The target was a START domain-containing protein from Alphaproteobacteria, annotated as coenzyme Q-binding protein COQ10; the sequence may be one domain of it.

Target sequence: MRISRSCAKRARYSWRGGSVTTHRETLQLPYRPEDLFELASDVARYPEFIPWIKALQVSDRRESDGRMQCHAEASVGFKGFSETFVTDVDARREGFAIDVSLVRGPFRKLRNTWRFAPGGEGSRVEFSIEFEFRNFVLQTLADANKAYAVKRVIDAFVKEAARRYAGAAA

The site combined a largely hydrophobic helical stretch with neighbouring strands and loops. The binder was a helical minibinder of 72 residues.

Starting sequence: ERELSREEKARVRESLRENVRELAEKYGMSPYEAAAVMREMFKTFGFPDSRINRRVIRLVEEVIEYFEEEEQ

This is the structural model for those sequences.
């Protein structure tokens, strides 16, 4: 007996029928890796430049030896409607790396990473996200539109980087 | 370009109705009002033109009509 279509072998390997969405972006920016790391790790200021983030509160902040860890409680919303989720943020100056993972929220899974490295006349920026919403409609839309949604995040990041750093280059 | 299967469309439609009722209860509005809000959220987000996005929007319109008739 098959557990799902074409699934006889998958059942033996504990296959999950759910669909985790993944997306990666790589881009080149003309700013120092340290500056971009500082921008991306400054999560408390995200509501200032990411339009759908209405508020973000940082708690349990710990910082030692170039590593900052905290919980970020983000409120995302639209026209008076909002949803809250909490992530664990781990920002390491060594390697200019940021790892964000789910603590609680409307997801079955959420993981996001940033990496900044020297490259060209500035930095190579690597962004990745993995997610699965609990809500089937949200997951269907998010999966179908993942590149568009990520591009909007990246565009907001690039615009803010230009605002902070373009006049101070050199 | 991916298209929703018949089963996926039925599941999306059913889930949309449930989501509308939950939204309505959470914010103290009628299901019809909540469905209209949901449609405006999709419009404002500005999803690219695609088969899946068009299908979901059509399903939202069907759900709006469903709750409009229920209020009569």
């Amino acid at each position: 007996m098959r557990i799902s279509r074409s699934c006889a072998k998958r059942a033996r390997y504990s296959w999950r029928g759910g669909s985790v969405t993944t997306h990666r972006e790589t881009l080149q920016l003309p700013y120092r890796p340290e500056d971009l790391f500082e921008l991306a790790s400054d999560v408390a200021r995200y509501p200032e430049f990411i339009p759908w983030i209405k508020a973000l509160q940082v708690s349990d902040r710990r910082e030692s030896d170039g590593r900052m860890q905290c919980h970020a409680e983000a409120s995302v919303g639209f026209k008076g409607f909002s949803e809250t989720f909490v992530t664990d943020v781990d920002a390491r100056r060594e390697g200019f790396a940021i790892d964000v993972s789910l603590v609680r929220g409307p997801f079955r899974k959420l993981r996001n990473t940033w990496r900044f490295a020297p490259g060209g006349e500035g930095s190579r920026v690597e962004f990745s996200i993995e997610f699965e919403f609990r809500n089937f409609v949200l997951q269907t839309l998010a999966d179908a539109n993942k590149a568009y949604a990520v591009k909007r995040v990246i565009d907001a990041f690039v615009k803010e980087a230009a605002r902070r750093y373009a006049g101070a280059a050199a | 370009e991916r298209e929703l299967s018949r089963e996926e469309k039925a599941r999306v439609r059913e889930s949309l109705r449930e989501n509308v009722r939950e939204l309505a209860e959470k914010y103290g509005m009628s299901p019809y009002e909540a469905a209209a809000v949901m449609r405006e959220m999709f419009k404002t987000f500005g999803f690219p033109d695609s088969r899946i996005n068009r299908r979901v929007i059509r399903l939202v319109e069907e759900v709006i009509e469903y709750f409009e008739e229920e209020e009569q």

Every structure and outcome here came from prediction, not from experiment. Each step was compared with the parent sequence, meaning the best design up to that point.

## Step 1: positions 15 and 45

Replacing S with L at position 15 and F with Y at position 45 was predicted to be harmful. Binder S15 had grazed target F136 and V137, while F45 had rested against Y148 and hydrogen-bonded through its backbone to R152. The variant could not be placed reliably, and either replacement could have been responsible.

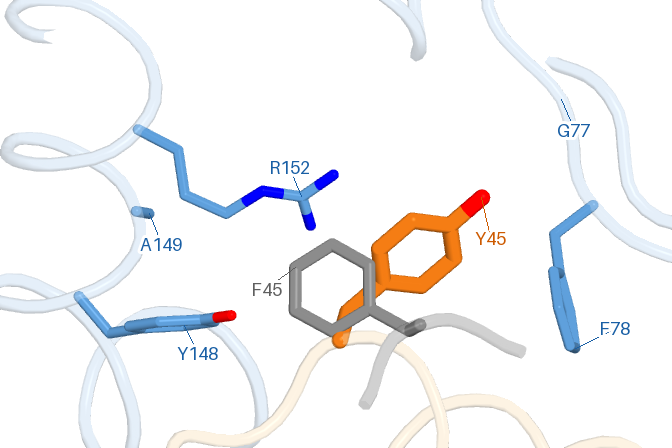
F to Y at position 45 near target F78, Y148 and R152, with the old side chain gray, the new one orange and target residues blue. Dashes in these pictures mark polar contacts in a single prediction; some don't hold up in repeat predictions, and the text doesn't count them.

## Step 2: position 42

With F to W at position 42, the modelled interface deteriorated. Binder F42 had lain against target L141, and the variant had no dependable pose. The larger ring may have fitted poorly among this parent's side chains.

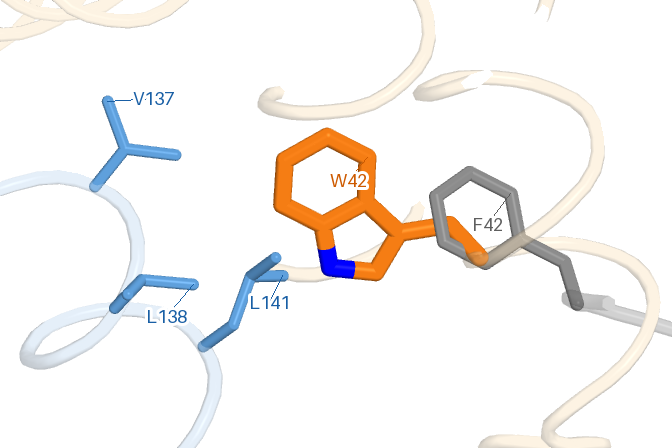
F to W at position 42, with target V137, L138 and L141.

## Step 3: position 45

Changing F to L at position 45 improved the modelled interface and was carried forward. Leucine kept the backbone hydrogen bond to target R152 but gave up packing on Y148. Binder F47 took over that contact and E40 reached target F78, suggesting that a smaller hydrophobic side chain let its neighbours settle closer.

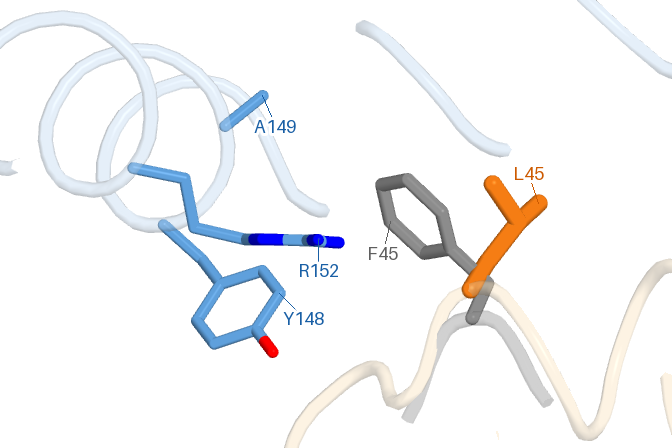
F to L at position 45, with target Y148, A149 and R152.

## Step 4: positions 40 and 42

Together, E to G at position 40 and F to H at position 42 were predicted to be very harmful. The old residues had touched target F78 and L141, respectively; now no convincing arrangement emerged. Glycine can destabilize a helix and histidine is a polar partner for leucine, so both were plausible culprits.

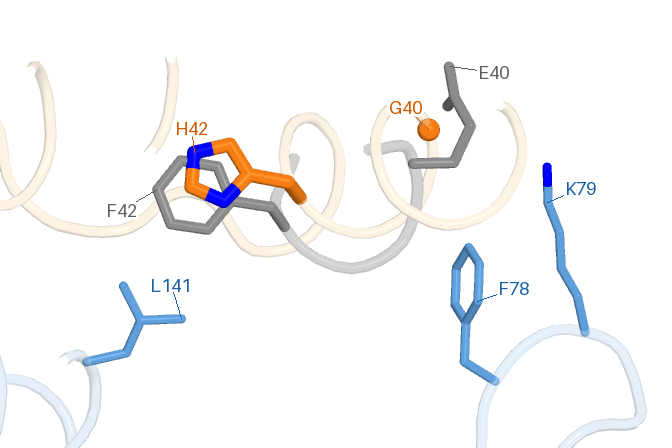
E to G at position 40 and F to H at position 42, overlaid on the parent's pose, with target F78, K79 and L141.

## Step 5: positions 19 and 48

After N to M at position 19 and P to Y at position 48, the modelled interface deteriorated. Binder M19 traded a hydrogen bond to target N135 for packing on N135, V137 and L138. Y48 retained proline's contact with target Y148 and added a backbone hydrogen bond to N145. Elsewhere, binder F42 reached V137, but R11, Y27 and M29 lost contacts with target W15, S82 and F81, respectively. Those losses may have outweighed the gains.

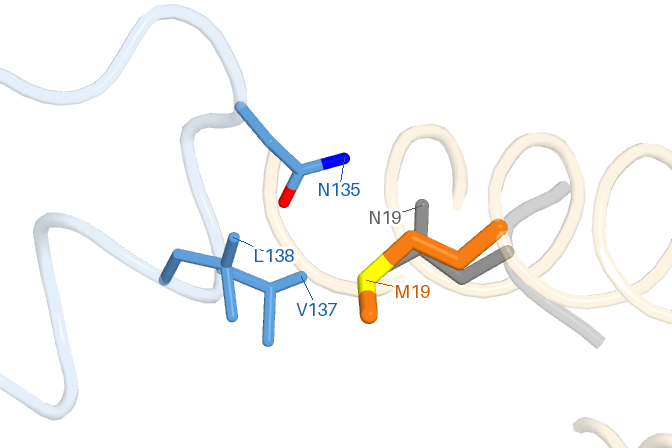
N to M at position 19, with target N135, V137 and L138.

## Step 6: position 39

The replacement of R with I at position 39 was predicted to be strongly harmful. Binder R39 had no consistent target contact, yet the variant's placement became uncertain. The contacts did not explain this.

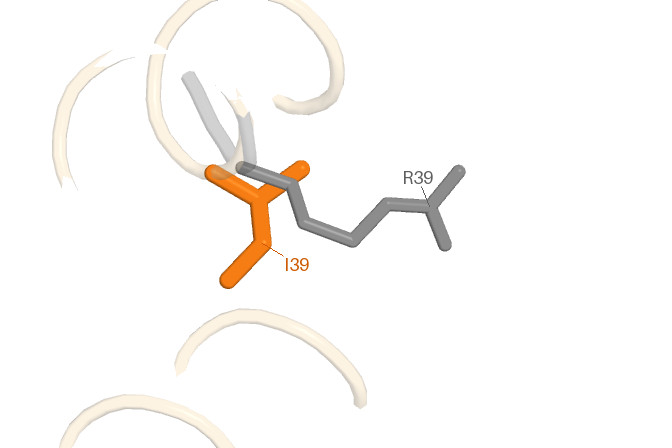
R to I at position 39, with no target residue near enough to draw.

## Step 7: position 19

N to L at position 19 greatly improved the modelled interface and entered the parent sequence. Leucine exchanged the hydrogen bond to target N135 for packing on L138. Binder V12 gained V137 and T140, and the S15 backbone bonded to N135, although the E40 contact with F78 and the L45 bond to R152 disappeared. A nonpolar side chain apparently seated the first helix better on this greasy patch.

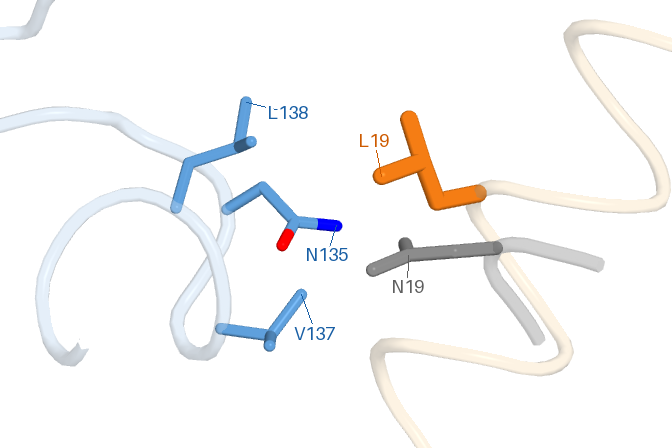
N to L at position 19, with target N135, V137 and L138.

## Step 8: positions 41 and 42

Combining M to I at position 41 with F to W at position 42 was predicted to be helpful, and both were kept. Binder M41 had packed on target F78; I41 also reached K79 and F81. W42 preserved the L141 contact. Since tryptophan had been unfavorable in step 2, its effect may have depended on its surroundings, or I41 may have offset its cost.

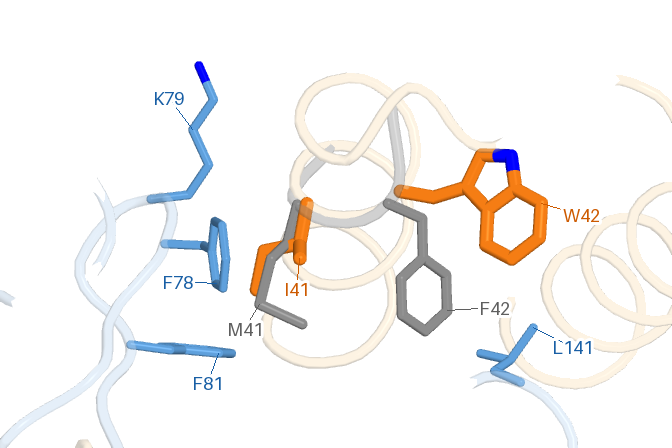
M to I at position 41 and F to W at position 42, with target F78, K79, F81 and L141.

## Step 9: position 8

On replacing E with I at position 8, the modelled interface deteriorated sharply. Binder E8 had leaned on target F136, and the variant lacked a trustworthy pose. Greater hydrophobicity was evidently not enough beside that ring.

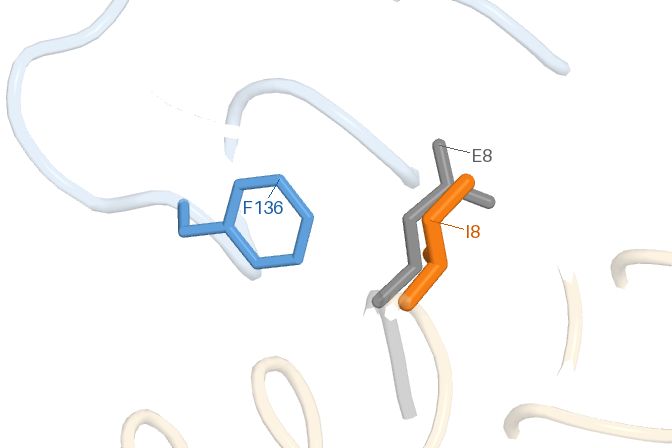
E to I at position 8, with target F136.

## Step 10: position 45

L to A at position 45 was predicted to be harmful. By now, binder L45 packed on target F78 and made a backbone hydrogen bond to Y148. Alanine kept only the bond, probably being too short to reach the ring. Binder T44 gained K79, but F47 lost L141.

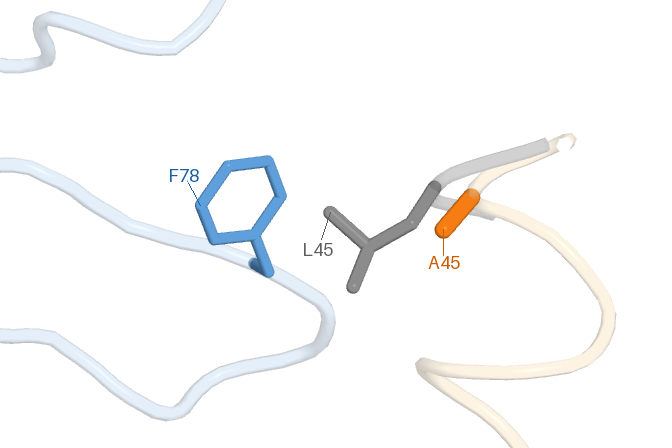
L to A at position 45, with target F78.

## Step 11: position 53

The modelled interface deteriorated badly with N to S at position 53. Binder N53 had hydrogen-bonded to target N145, and the variant could not be positioned with confidence. Serine was perhaps too short to stand in for the amide.

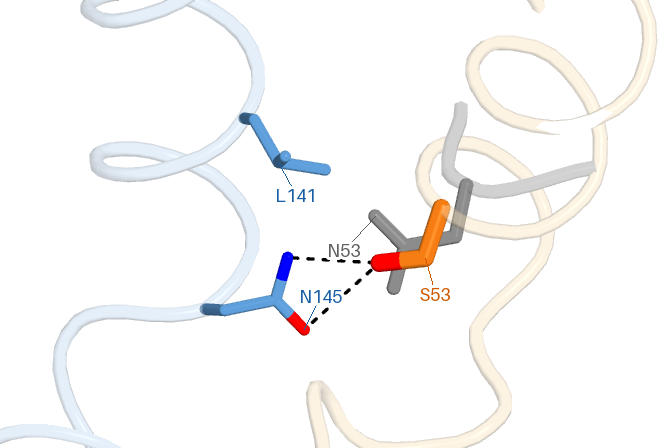
N to S at position 53, with target L141 and N145.

## Step 12: position 45

Changing L to R at position 45 was predicted to be very harmful. Leucine's contacts with target F78 and Y148 gave way to an uncertain pose. A positive charge probably suited neither the hydrophobic surface nor nearby target R152.

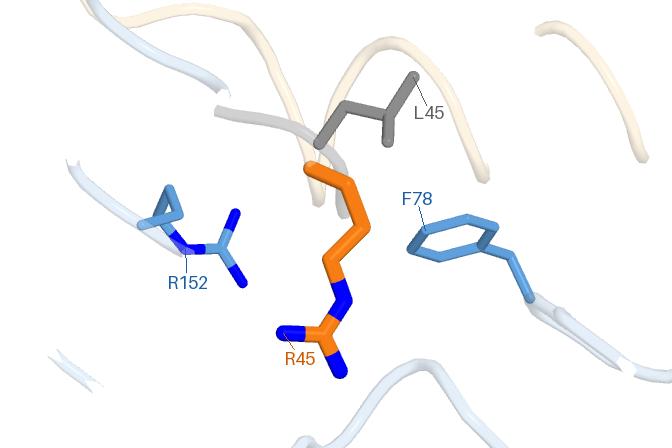
L to R at position 45, overlaid on the parent's pose, with target F78 and R152.

## Step 13: position 4

With L to I at position 4, the modelled interface deteriorated severely. Binder L4, in a loop, had only brushed target T140, which hardly explained why so conservative a replacement left no reliable pose.

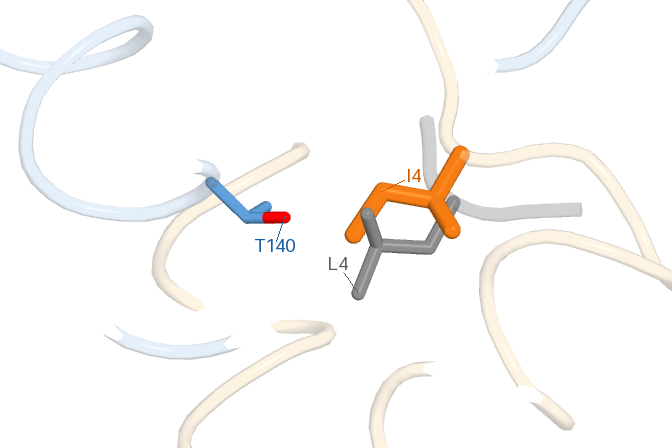
L to I at position 4, with target T140.

## Step 14: position 8

E to T at position 8 was predicted to be strongly harmful. Glutamate had packed on target F136, whereas the variant found no secure placement. Threonine and isoleucine both branch near the backbone and lack charge, so glutamate's reach, charge or helix preference may have mattered.

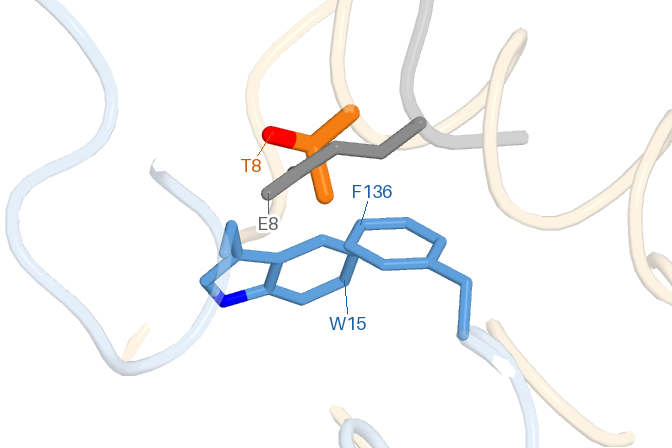
E to T at position 8, with target W15 and F136.

## Step 15: positions 16 and 23

Pairing L to T at position 16 with L to M at position 23 made the modelled interface deteriorate steeply. The leucines had packed on target V137 and F81, respectively; T16 only skimmed V137, and M23 held no lasting contact. Binder T44 gained F78, but I41 lost K79, F47 lost L141, and L45 lost its bond to Y148. Looser hydrophobic packing was the likely cause, though the two replacements could not be separated.

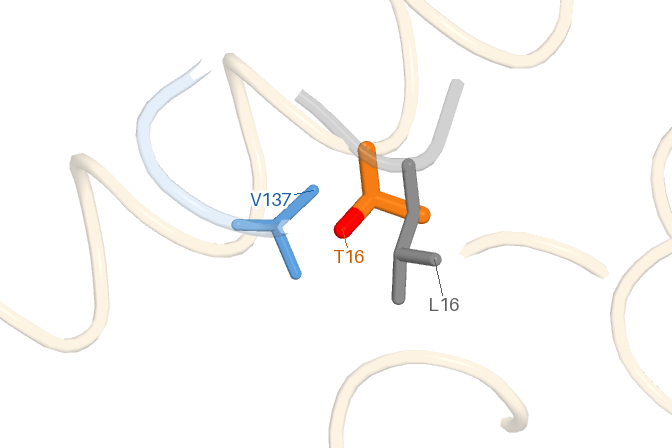
L to T at position 16, with target V137.

## Step 16: position 40

Replacing E with I at position 40 was predicted to be very harmful. Binder E40 had lightly touched target K79, while I40 made no persistent contact. I41 also lost K79, though T44 gained F78. Removing a negative charge near that lysine may have contributed.

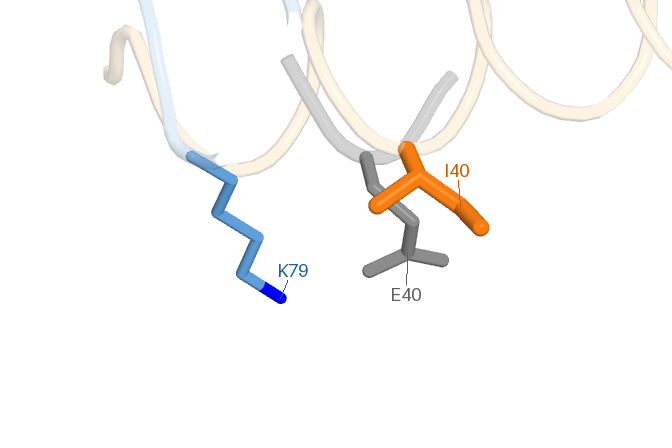
E to I at position 40, with target K79.

## The resulting design

The best design came from step 8 and carried L19, I41, W42 and L45. Its modelled interface was confident and greatly improved over the start.

Final sequence: ERELSREEKARVRESLRELVRELAEKYGMSPYEAAAVMREIWKTLGFPDSRINRRVIRLVEEVIEYFEEEEQ

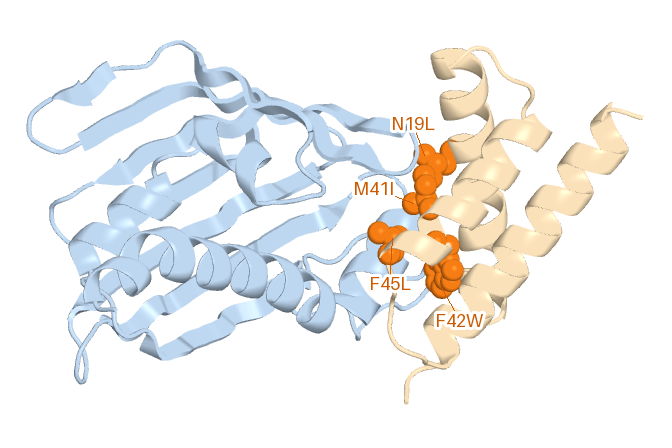
The whole final complex, with the target pale blue, the binder pale orange and side chains differing from the start as orange spheres.

The predictions favored hydrophobic coverage of three patches. Binder V12, L16 and L19 covered target F136 to L138, with leucine at position 19 the clearest single gain. Binder L23, Y27, M29, V37, I41 and L45 covered target F78 and F81; position 45 favored a medium-sized aliphatic residue over phenylalanine, alanine or arginine. Binder W42, F47, P48, I52 and V56 covered the target helix from L141 to Y148, although W42 was favored only in a variant that also carried I41, L19 and L45.

Polar contacts completed the predicted interface: binder N53 bonded to target N145, K26 and Y27 bonded to the S82 backbone, and K26 formed a salt bridge with E83. The predictions argued against shortening N53, swapping charged E8, R39 or E40 for isoleucine, or assuming that a peripheral residue such as L4 was free to change.